The target is a DUF302 domain-containing protein from Rhodobacterales.

Target sequence: MKKLLAMLALAAGPALAEEVVTYDTDQSFDDVTFGLESAIIDAGLVIDHVSHTGDMLERTRADVGSDVVIFDHADIYSFCSAQLSREVMEADPMNVMFCPYDIFVMVRHDAPEVTTIGFRAYPEGEMQKIHDLLDGLARTAIGLD

Starting antibody Fv, with its heavy chain (HC) and light chain (LC) each numbered sequentially: VH: QVQLQESGPGLVKPSETLSLTCTVSGFSIKDDQWHWVRQAPGKGLEWLGVINSFGGTKYNTPFTSRLTISVDTSKNQFSLKLSSVTAADTAVYYCARETRSGEYHWGQGTLVTVSS VL: EIVLTQSPDFQSVTPKEKVTITCRASQSVSNYLHWYQQKPDQSPKLLIKHASTLLSGIPSRFSGSGSGTDFTLTINSLEAEDAATYYCQQHQKSPKTFGQGTKLEIK

Co-folded model of the target and the binder:
């Protein structure tokens, strides 16, 4: 009974803790997004889309009947790598479900002095190439190794 | 200690290009963000633009057609070129470092006069 | 573009008095607002970053408060050396803009 519960708790706990990779900084939202855009372009990548999710949520807050301000800012940068996308989808075409690759930058309303950059966790195996790319870009955007 | 020093001609003729260099000592220009700001005599501060360590730039809207900011990492310098100047571009020009913790450190400033 | 409006434009103040300078932003800048002091013929000096964080080496008589659109710089016992022009600057969004300045003189 305890051994089965320990196995279930281990699977639930680590998966929840590892579902997102984030870094916090006291740099402004503008400076972090500037660093991220520059890092993506310097890596030879093209930004396909920037979703201004924070602006959309605030603009629509009254329309959906909410009193809650979630973000001061939240943008999502979507991009692909022709090389890496081909590699991972040649290995498994179902990896199309992970395209495009997203990095988010946010400032929560309840912590306005902190800017967070992050991305989702990717499955083990070939998709770790994408995880490593995004982690490198996120760290570079805020001046980490 | 980190020091920033602006250099360049103090007098520029109308329609010519204003060119300034900021030399950074005590810190690698490969980190942080590097700004140009100016101040016309008796006036307030005007942000011109920024360059980051990757060569990415952002310019203030009125200057997008005339302003170029560049970095030379081998000399630990960043530069400003402002084309087609007029008397309205007469100002003290400052370079500034923005640290990752949001601190701004300013150079001494250099006066550039645009006159015939 | 985010416009910063300072108040007052000018103030003549007796030493030891409390001085309050305000900065109003045309749209929210969260806490990404800096306060600078500039003396004649000098570069601006950063006093306060992120609305309220006093930089090392700045006298404790300086303090900042506010978030969003309304910000205040306070000098709690003015010294003669505090005669200068004070600027707020937002760095939430490019172009990074400055207030028009507040000139502070000592009687």
């Amino acid at each position: 009974m305890k051994k089965l519960l320990a196995m279930l708790a281990l699977a639930a706990g680590p998966a929840l803790a590892e579902e997102v990779v984030t870094y916090d900084t006291d740099q402004s939202f503008d400076d972090v997004t500037f660093g991220l855009e520059s890092a993506i372009i310097d890596a030879g990548l093209v930004i396909d889309h920037v979703s201004h999710t924070g602006d959309m949520l605030e603009r629509t807050r009254a329309d959906v009947g909410s009193d809650v301000v979630i973000f001061d800012h939240a943008d999502i940068y979507s991009f692909c790598s022709a090389q890496l996308s081909r590699e991972v989808m040649e290995a498994d075409p179902m990896n199309v479900m992970f395209c495009p690759y997203d990095i988010f930058v946010m400032v929560r309303h309840d912590a306005p002095e902190v800017t967070t950059i992050g991305f989702r966790a990717y499955p083990e195996g070939e998709m770790q190439k994408i995880h490593d790319l995004l982690d490198g870009l996120a760290r570079t955007a805020i001046g980490l190794d | 200690q980190v020091q920033l020093q602006e250099s360049g001609p103090g007098l520029v003729k109308p329609s010519e290009t204003l060119s300034l260099t900021c030399t950074v000592s005590g810190f690698s220009i490969k980190d942080d963000q590097w700004h140009w700001v100016r101040q016309a005599p008796g006036k307030g501060l005007e942000w011109l633009g920024v360059i980051n360590s990757f060569g990415g730039t952002k310019y203030n809207t009125p200057f997008t057609s005339r302003l170029t900011i560049s970095v030379d990492t081998s000399k630990n310098q960043f530069s400003l070129k402002l084309s087609s100047v007029t008397a309205a571009d007469t100002a003290v020009y400052y370079c500034a470092r923005e640290t990752r913790s949001g601190e701004y450190h300013w150079g001494q400033g250099t006066l550039v006069t645009v006159s015939s | 573009e985010i416009v910063l409006t300072q108040s007052p434009d000018f103030q003549s103040v007796t030493p030891k008095e409390k001085v309050t300078i305000t900065c109003r932003a045309s749209q929210s800048v969260s806490n990404y607002l800096h306060w600078y002091q500039q003396k004649p013929d000098q570069s601006p000096k950063l006093l306060i970053k992120h609305a309220s964080t006093l930089l090392s080496g700045i006298p404790s008589r300086f303090s900042g408060s506010g978030s969003g659109t309304d910000f205040t710089l306070t000098i709690n016992s003015l010294e003669a050396e505090d005669a200068a022009t004070y600027y707020c600057q937002q760095h939430q969004k490019s172009p990074k803009t400055f207030g028009q300045g507040t000139k502070l003189e000592i009687k």

All structures and binding effects described here are computed, not measured.

The first mutant, LC S94->D, shows a large predicted loss of binding. In the starting design, our initial reference, this CDR-L3 serine hydrogen-bonds to target D30 through both its backbone and its side chain. With aspartate there, the antibody cannot be placed on the target with confidence. A likely reason is that the swap sets one negative charge directly against another.

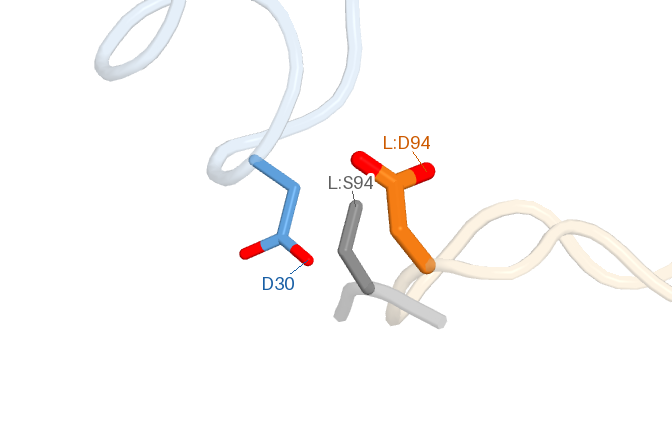
The LC S94->D swap beside target D30, with the old side chain in gray, the new one in orange and the target in blue. Here and below, any dashes link polar atoms that lie close in one sampled model; the discussion ignores those that don't recur across predictions.

With HC G102->Q, predicted binding is improved. The glycine, in CDR-H3, has no side chain and makes no lasting contact. Glutamine reaches across to rest against target Q27 and hydrogen-bond to target D31, although HC Q33 stops packing against that aspartate. An amide can donate a hydrogen bond to a carboxylate without adding charge, which probably suits this polar patch. The mutant becomes the reference.

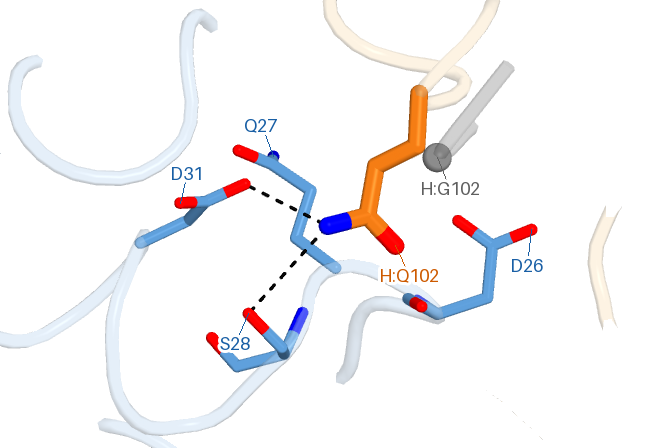
HC G102->Q, shown with target D26, Q27, S28 and D31.

Next is HC Q33->Y in CDR-H1, and predicted affinity falls sharply. The glutamine lies against F34, on a target helix. The tyrosine mutant yields no reliable model of the complex, so there are no new contacts to inspect. One possibility is that the hydroxyl at the tip of the rigid ring finds neither room nor a hydrogen-bond partner.

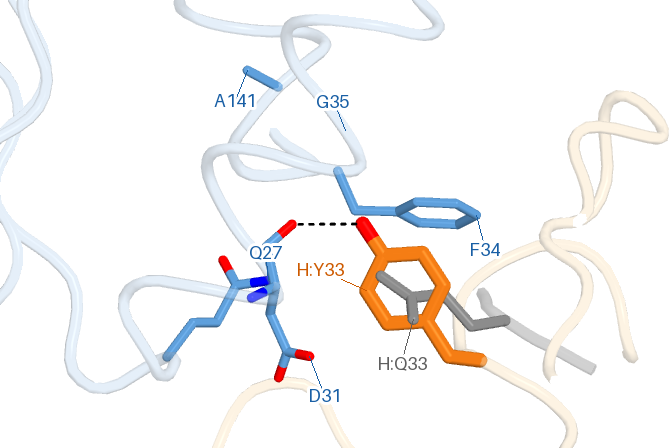
HC Q33->Y among target Q27, D31, F34, G35 and A141.

At the same position, HC Q33->F brings a large predicted gain. Phenylalanine keeps the contact with target F34 and also packs against target D31. Elsewhere, HC F54 now touches target A39, the HC R100 backbone hydrogen-bonds to target Q27, and LC Y32 bonds to the backbone of target D26. A nonpolar ring seems a good match for the aromatic surface of this helix. Since tyrosine differs only by its hydroxyl, that group is the likely cause of the previous loss. HC F33 joins HC Q102 in the reference.

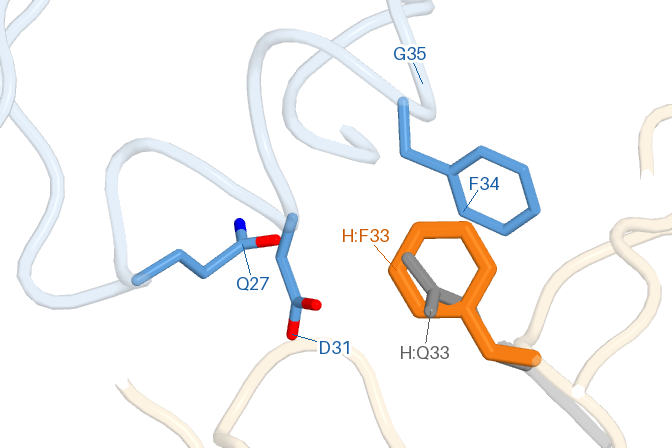
HC Q33->F with target Q27, D31, F34 and G35.

HC K58->S greatly reduces predicted binding. This CDR-H2 lysine uses its whole length: the charged tip forms a salt bridge with target D30, while the side chain also lies against target F34. Serine is short and neutral, so it can probably fill neither role, and no trustworthy bound arrangement emerges. The reference keeps its lysine.

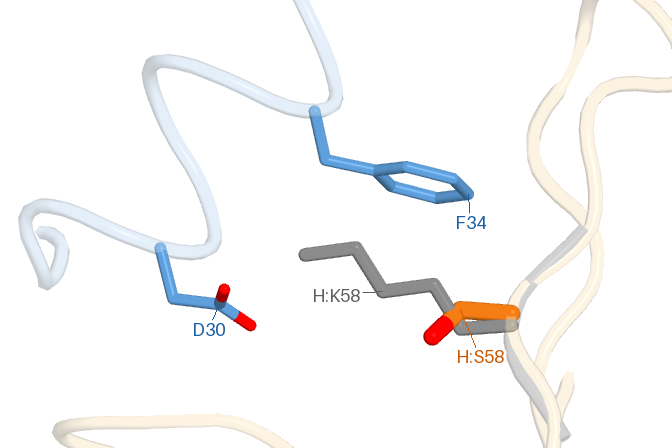
HC K58->S next to target D30 and F34.

Reversing a charge in CDR-H3 with HC E98->R gives a large predicted loss. The glutamate sits close to target D31, an apparently unfavorable pairing, and arginine replaces it with packing and a salt bridge. However, HC F33 loses its contact with target D31, and HC R100 loses hydrogen bonds to target Q27 and the backbone of target A141, while HC Q102 picks up target D26. The bulky arginine may unsettle its neighbors, which would explain how an attractive local contact can accompany a poorer result overall.

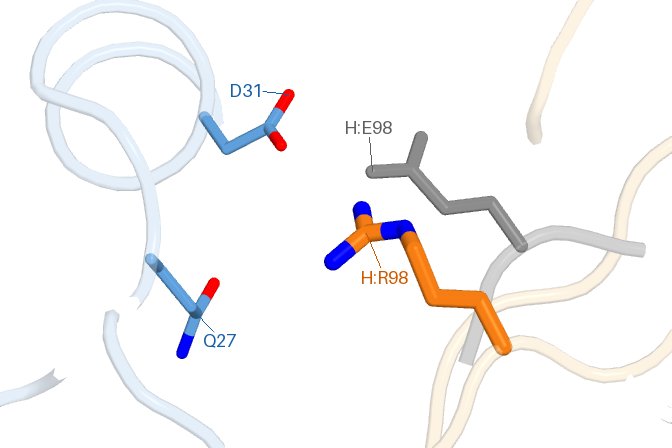
HC E98->R, with target Q27 and D31 drawn.

For LC H91->S, predicted affinity falls. This CDR-L3 position hydrogen-bonds to target S28 through its backbone, and serine preserves that bond. The changes occur around it: LC S30 and LC Y32 trade bonds to the target backbone at P112 and D26 for bonds to target D72 and T115, LC Q92 meets target H73, and the HC R100 backbone releases target Q27. Histidine may help hold the surrounding loops in place, though its own contact does not explain the loss.

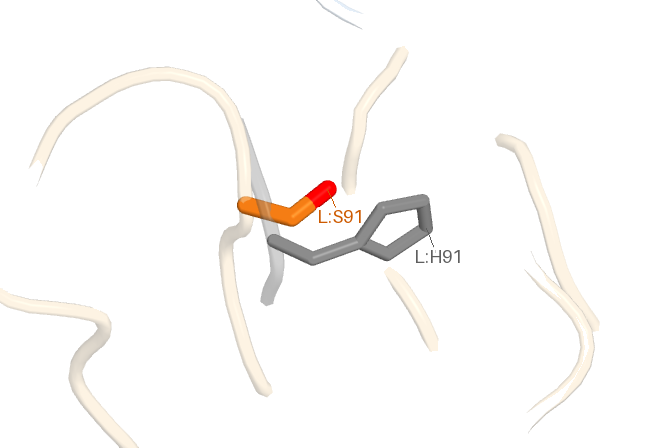
LC H91->S, with no target residue near enough to be drawn.

The double mutant HC R100->N/LC N31->D has much lower predicted affinity. In the reference, the CDR-H3 arginine lies along target Q27, I142 and G143 and hydrogen-bonds to target Q27 and the backbone of target A141. The shorter asparagine only grazes this surface. In CDR-L1, the new aspartate rests against target E113 as the asparagine did, but now brings like charges together. HC F54 and LC Y32 also lose contacts. Either swap could be responsible, and neither is kept.

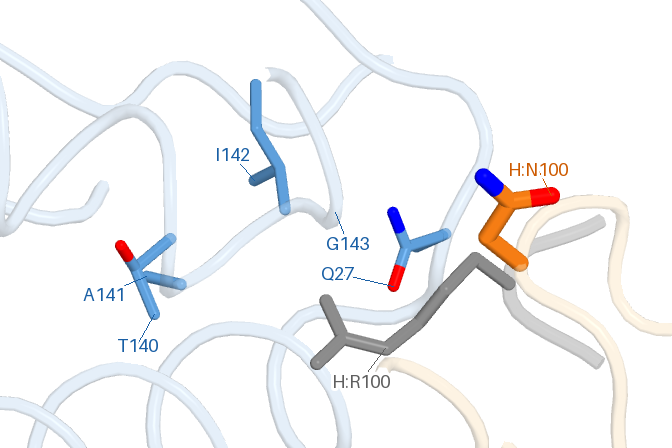
HC R100->N facing target Q27, T140, A141, I142 and G143.

HC F54->Y leaves predicted binding essentially unchanged. Either ring at this CDR-H2 position lies against target S38, A39 and D42, although tyrosine gives up the contact with target T140. The added hydroxyl that seems so costly at HC position 33 is tolerated here, perhaps because it can stay in contact with water. The reference stays as it is.

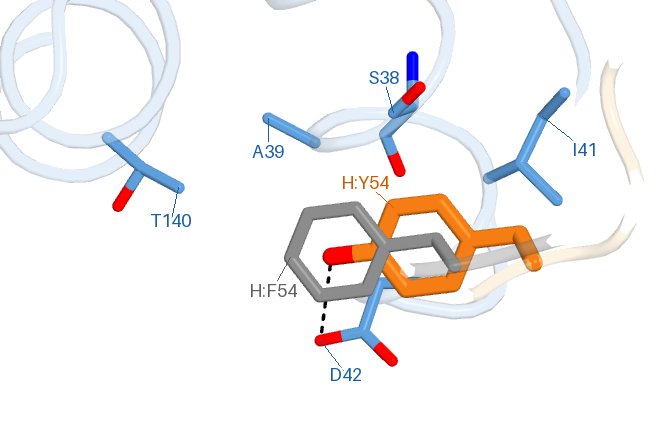
HC F54->Y alongside target S38, A39, I41, D42 and T140.

Back in CDR-L3, LC S94->A makes little difference to predicted affinity. Alanine retains the backbone hydrogen bond to target D30 but cannot make the side-chain one, and LC K96 loses a salt bridge to the same residue. The serine hydroxyl therefore looks dispensable. This suggests that the earlier aspartate suffers from what it adds, most plausibly its charge. With no gain from alanine, serine is retained.

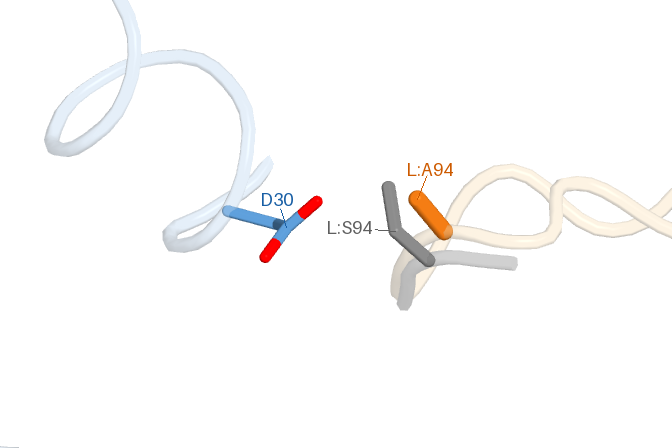
LC S94->A and target D30.

Combining HC D31->H/HC F54->P produces a predicted gain. HC position 31, in CDR-H1, has no consistent contact with the target before or after the swap. Proline at HC position 54 still touches target S38 and D42 but does not reach target A39 or T140, while HC F33 extends its packing to target G35. Proline may stiffen CDR-H2, and removing an aspartate may ease repulsion from this acidic target. The contacts do not settle which matters, and both swaps pass into the reference together.

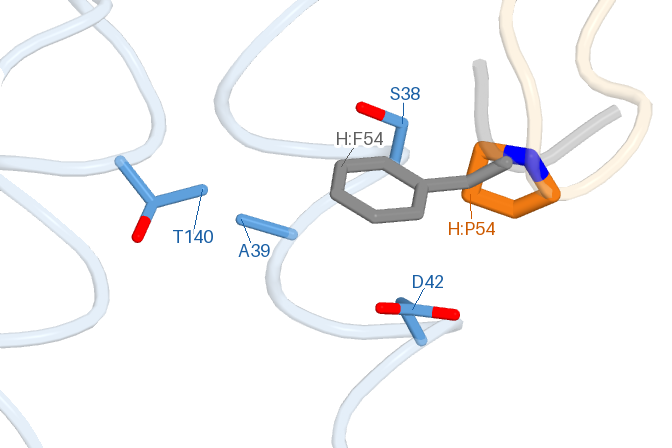
HC F54->P near target S38, A39, D42 and T140.

With HC R100->D, predicted affinity drops steeply. The arginine's hydrogen bonds to target Q27 and the backbone of target A141 disappear, as does its packing against target I142 and G143. Aspartate merely brushes target Q27. HC F33 loses touch with target D31 and G35, and HC Q102 with target S28, and new contacts from HC P54 and LC Q92 do not appear to compensate. This single swap shows that the position matters in its own right. Like asparagine, aspartate is probably too short, and its charge is also a poor match for an acidic surface.

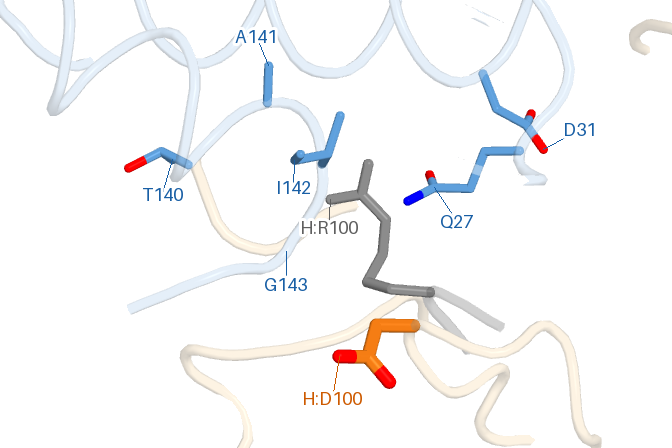
HC R100->D with target Q27, D31 and the stretch from T140 to G143.

Predicted binding is reduced for HC P54->F/HC K58->R. The restored phenylalanine touches target S38 and D42, just as proline does. Arginine keeps the lysine's salt bridge to target D30 and its packing against target F34, and adds a salt bridge to target E37 and hydrogen bonds to target T33 and the D30 backbone. Against this, HC F33 loses target G35. The contacts offer no clear explanation, and the loss cannot be assigned to either swap alone. A richer set of polar contacts is evidently no guarantee of a predicted gain, and the pair is dropped.

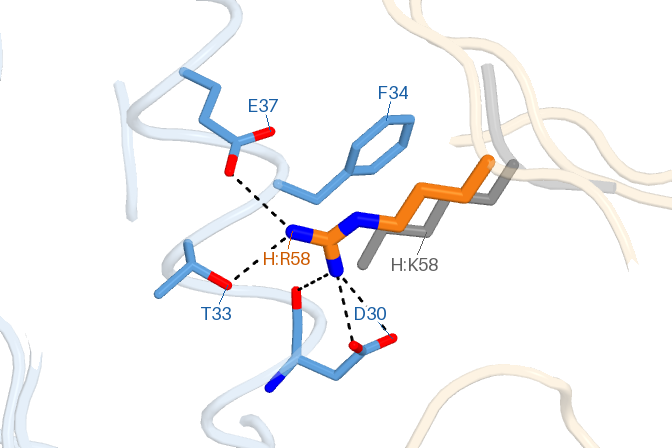
HC K58->R among target D30, T33, F34 and E37.

HC N52->Y, also in CDR-H2, causes a large predicted loss. The compact asparagine fits against target F34 and S38, whereas the tyrosine mutant has no dependable modelled position on the target. So close to the helix, there is probably too little space for a large ring. Asparagine stays.

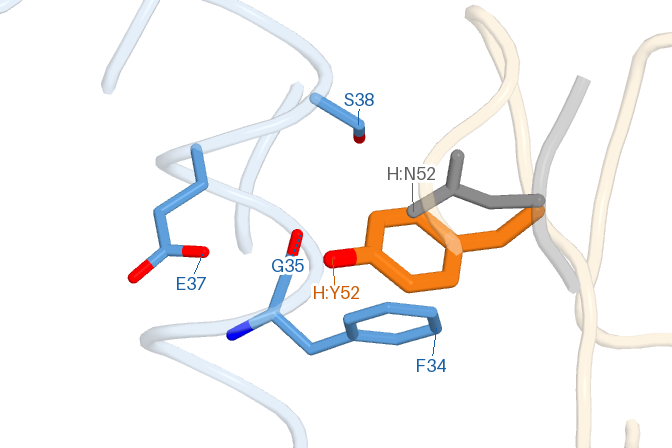
HC N52->Y laid onto the reference's pose, with target F34, G35, E37 and S38.

After HC T57->Y, predicted binding is about the same. Threonine at this CDR-H2 position only skims target F34, and tyrosine does no more. The position seems peripheral enough that extra bulk neither helps nor interferes, and the swap is not carried forward.

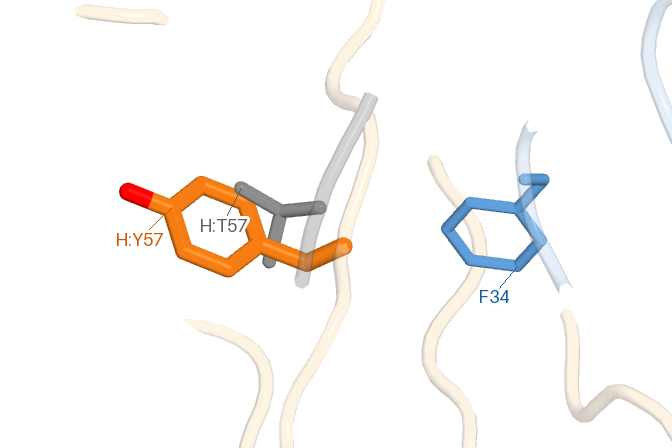
HC T57->Y and target F34.

The best design overall carries HC D31->H/HC Q33->F/HC F54->P/HC G102->Q with an unaltered LC. Its predicted binding is greatly improved over the start, and its interface is modelled with confidence.

Final sequence: VH: QVQLQESGPGLVKPSETLSLTCTVSGFSIKHDFWHWVRQAPGKGLEWLGVINSPGGTKYNTPFTSRLTISVDTSKNQFSLKLSSVTAADTAVYYCARETRSQEYHWGQGTLVTVSS VL: EIVLTQSPDFQSVTPKEKVTITCRASQSVSNYLHWYQQKPDQSPKLLIKHASTLLSGIPSRFSGSGSGTDFTLTINSLEAEDAATYYCQQHQKSPKTFGQGTKLEIK

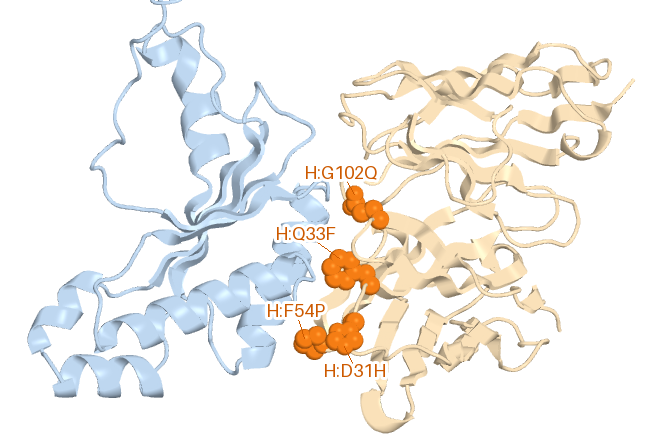
The whole final complex, with the target in pale blue, the binder in pale orange and the side chains that differ from the start as orange spheres.

Taken together, the predictions favor a binder that covers the target helix around F34 with well-fitted packing and meets the nearby acids, target D30 and D31, with hydrogen-bond donors and selected positive charges. On the helix, that means phenylalanine at HC 33, a compact residue such as asparagine at HC 52, and lysine at HC 58 to reach both target D30 and F34. In CDR-H3, they favor glutamine at HC 102 for target Q27, S28 and D31, and the long arginine at HC 100 to span from target Q27 to the A141 to G143 segment.

On the LC, histidine is preferred to serine at position 91, a small neutral residue suffices at 94, and K96, never varied, pairs with target D30 and D31. HC 54 accepts either aromatic ring tested, and proline there is favored when paired with histidine at HC 31. The predictions argue against aspartate at LC 94 or HC 100, tyrosine at HC 33 or HC 52, and shortening the basic side chains at HC 58 and HC 100. They also disfavor arginine at HC 98: even on this acidic target, a new salt bridge may not be worth the neighboring contacts it displaces.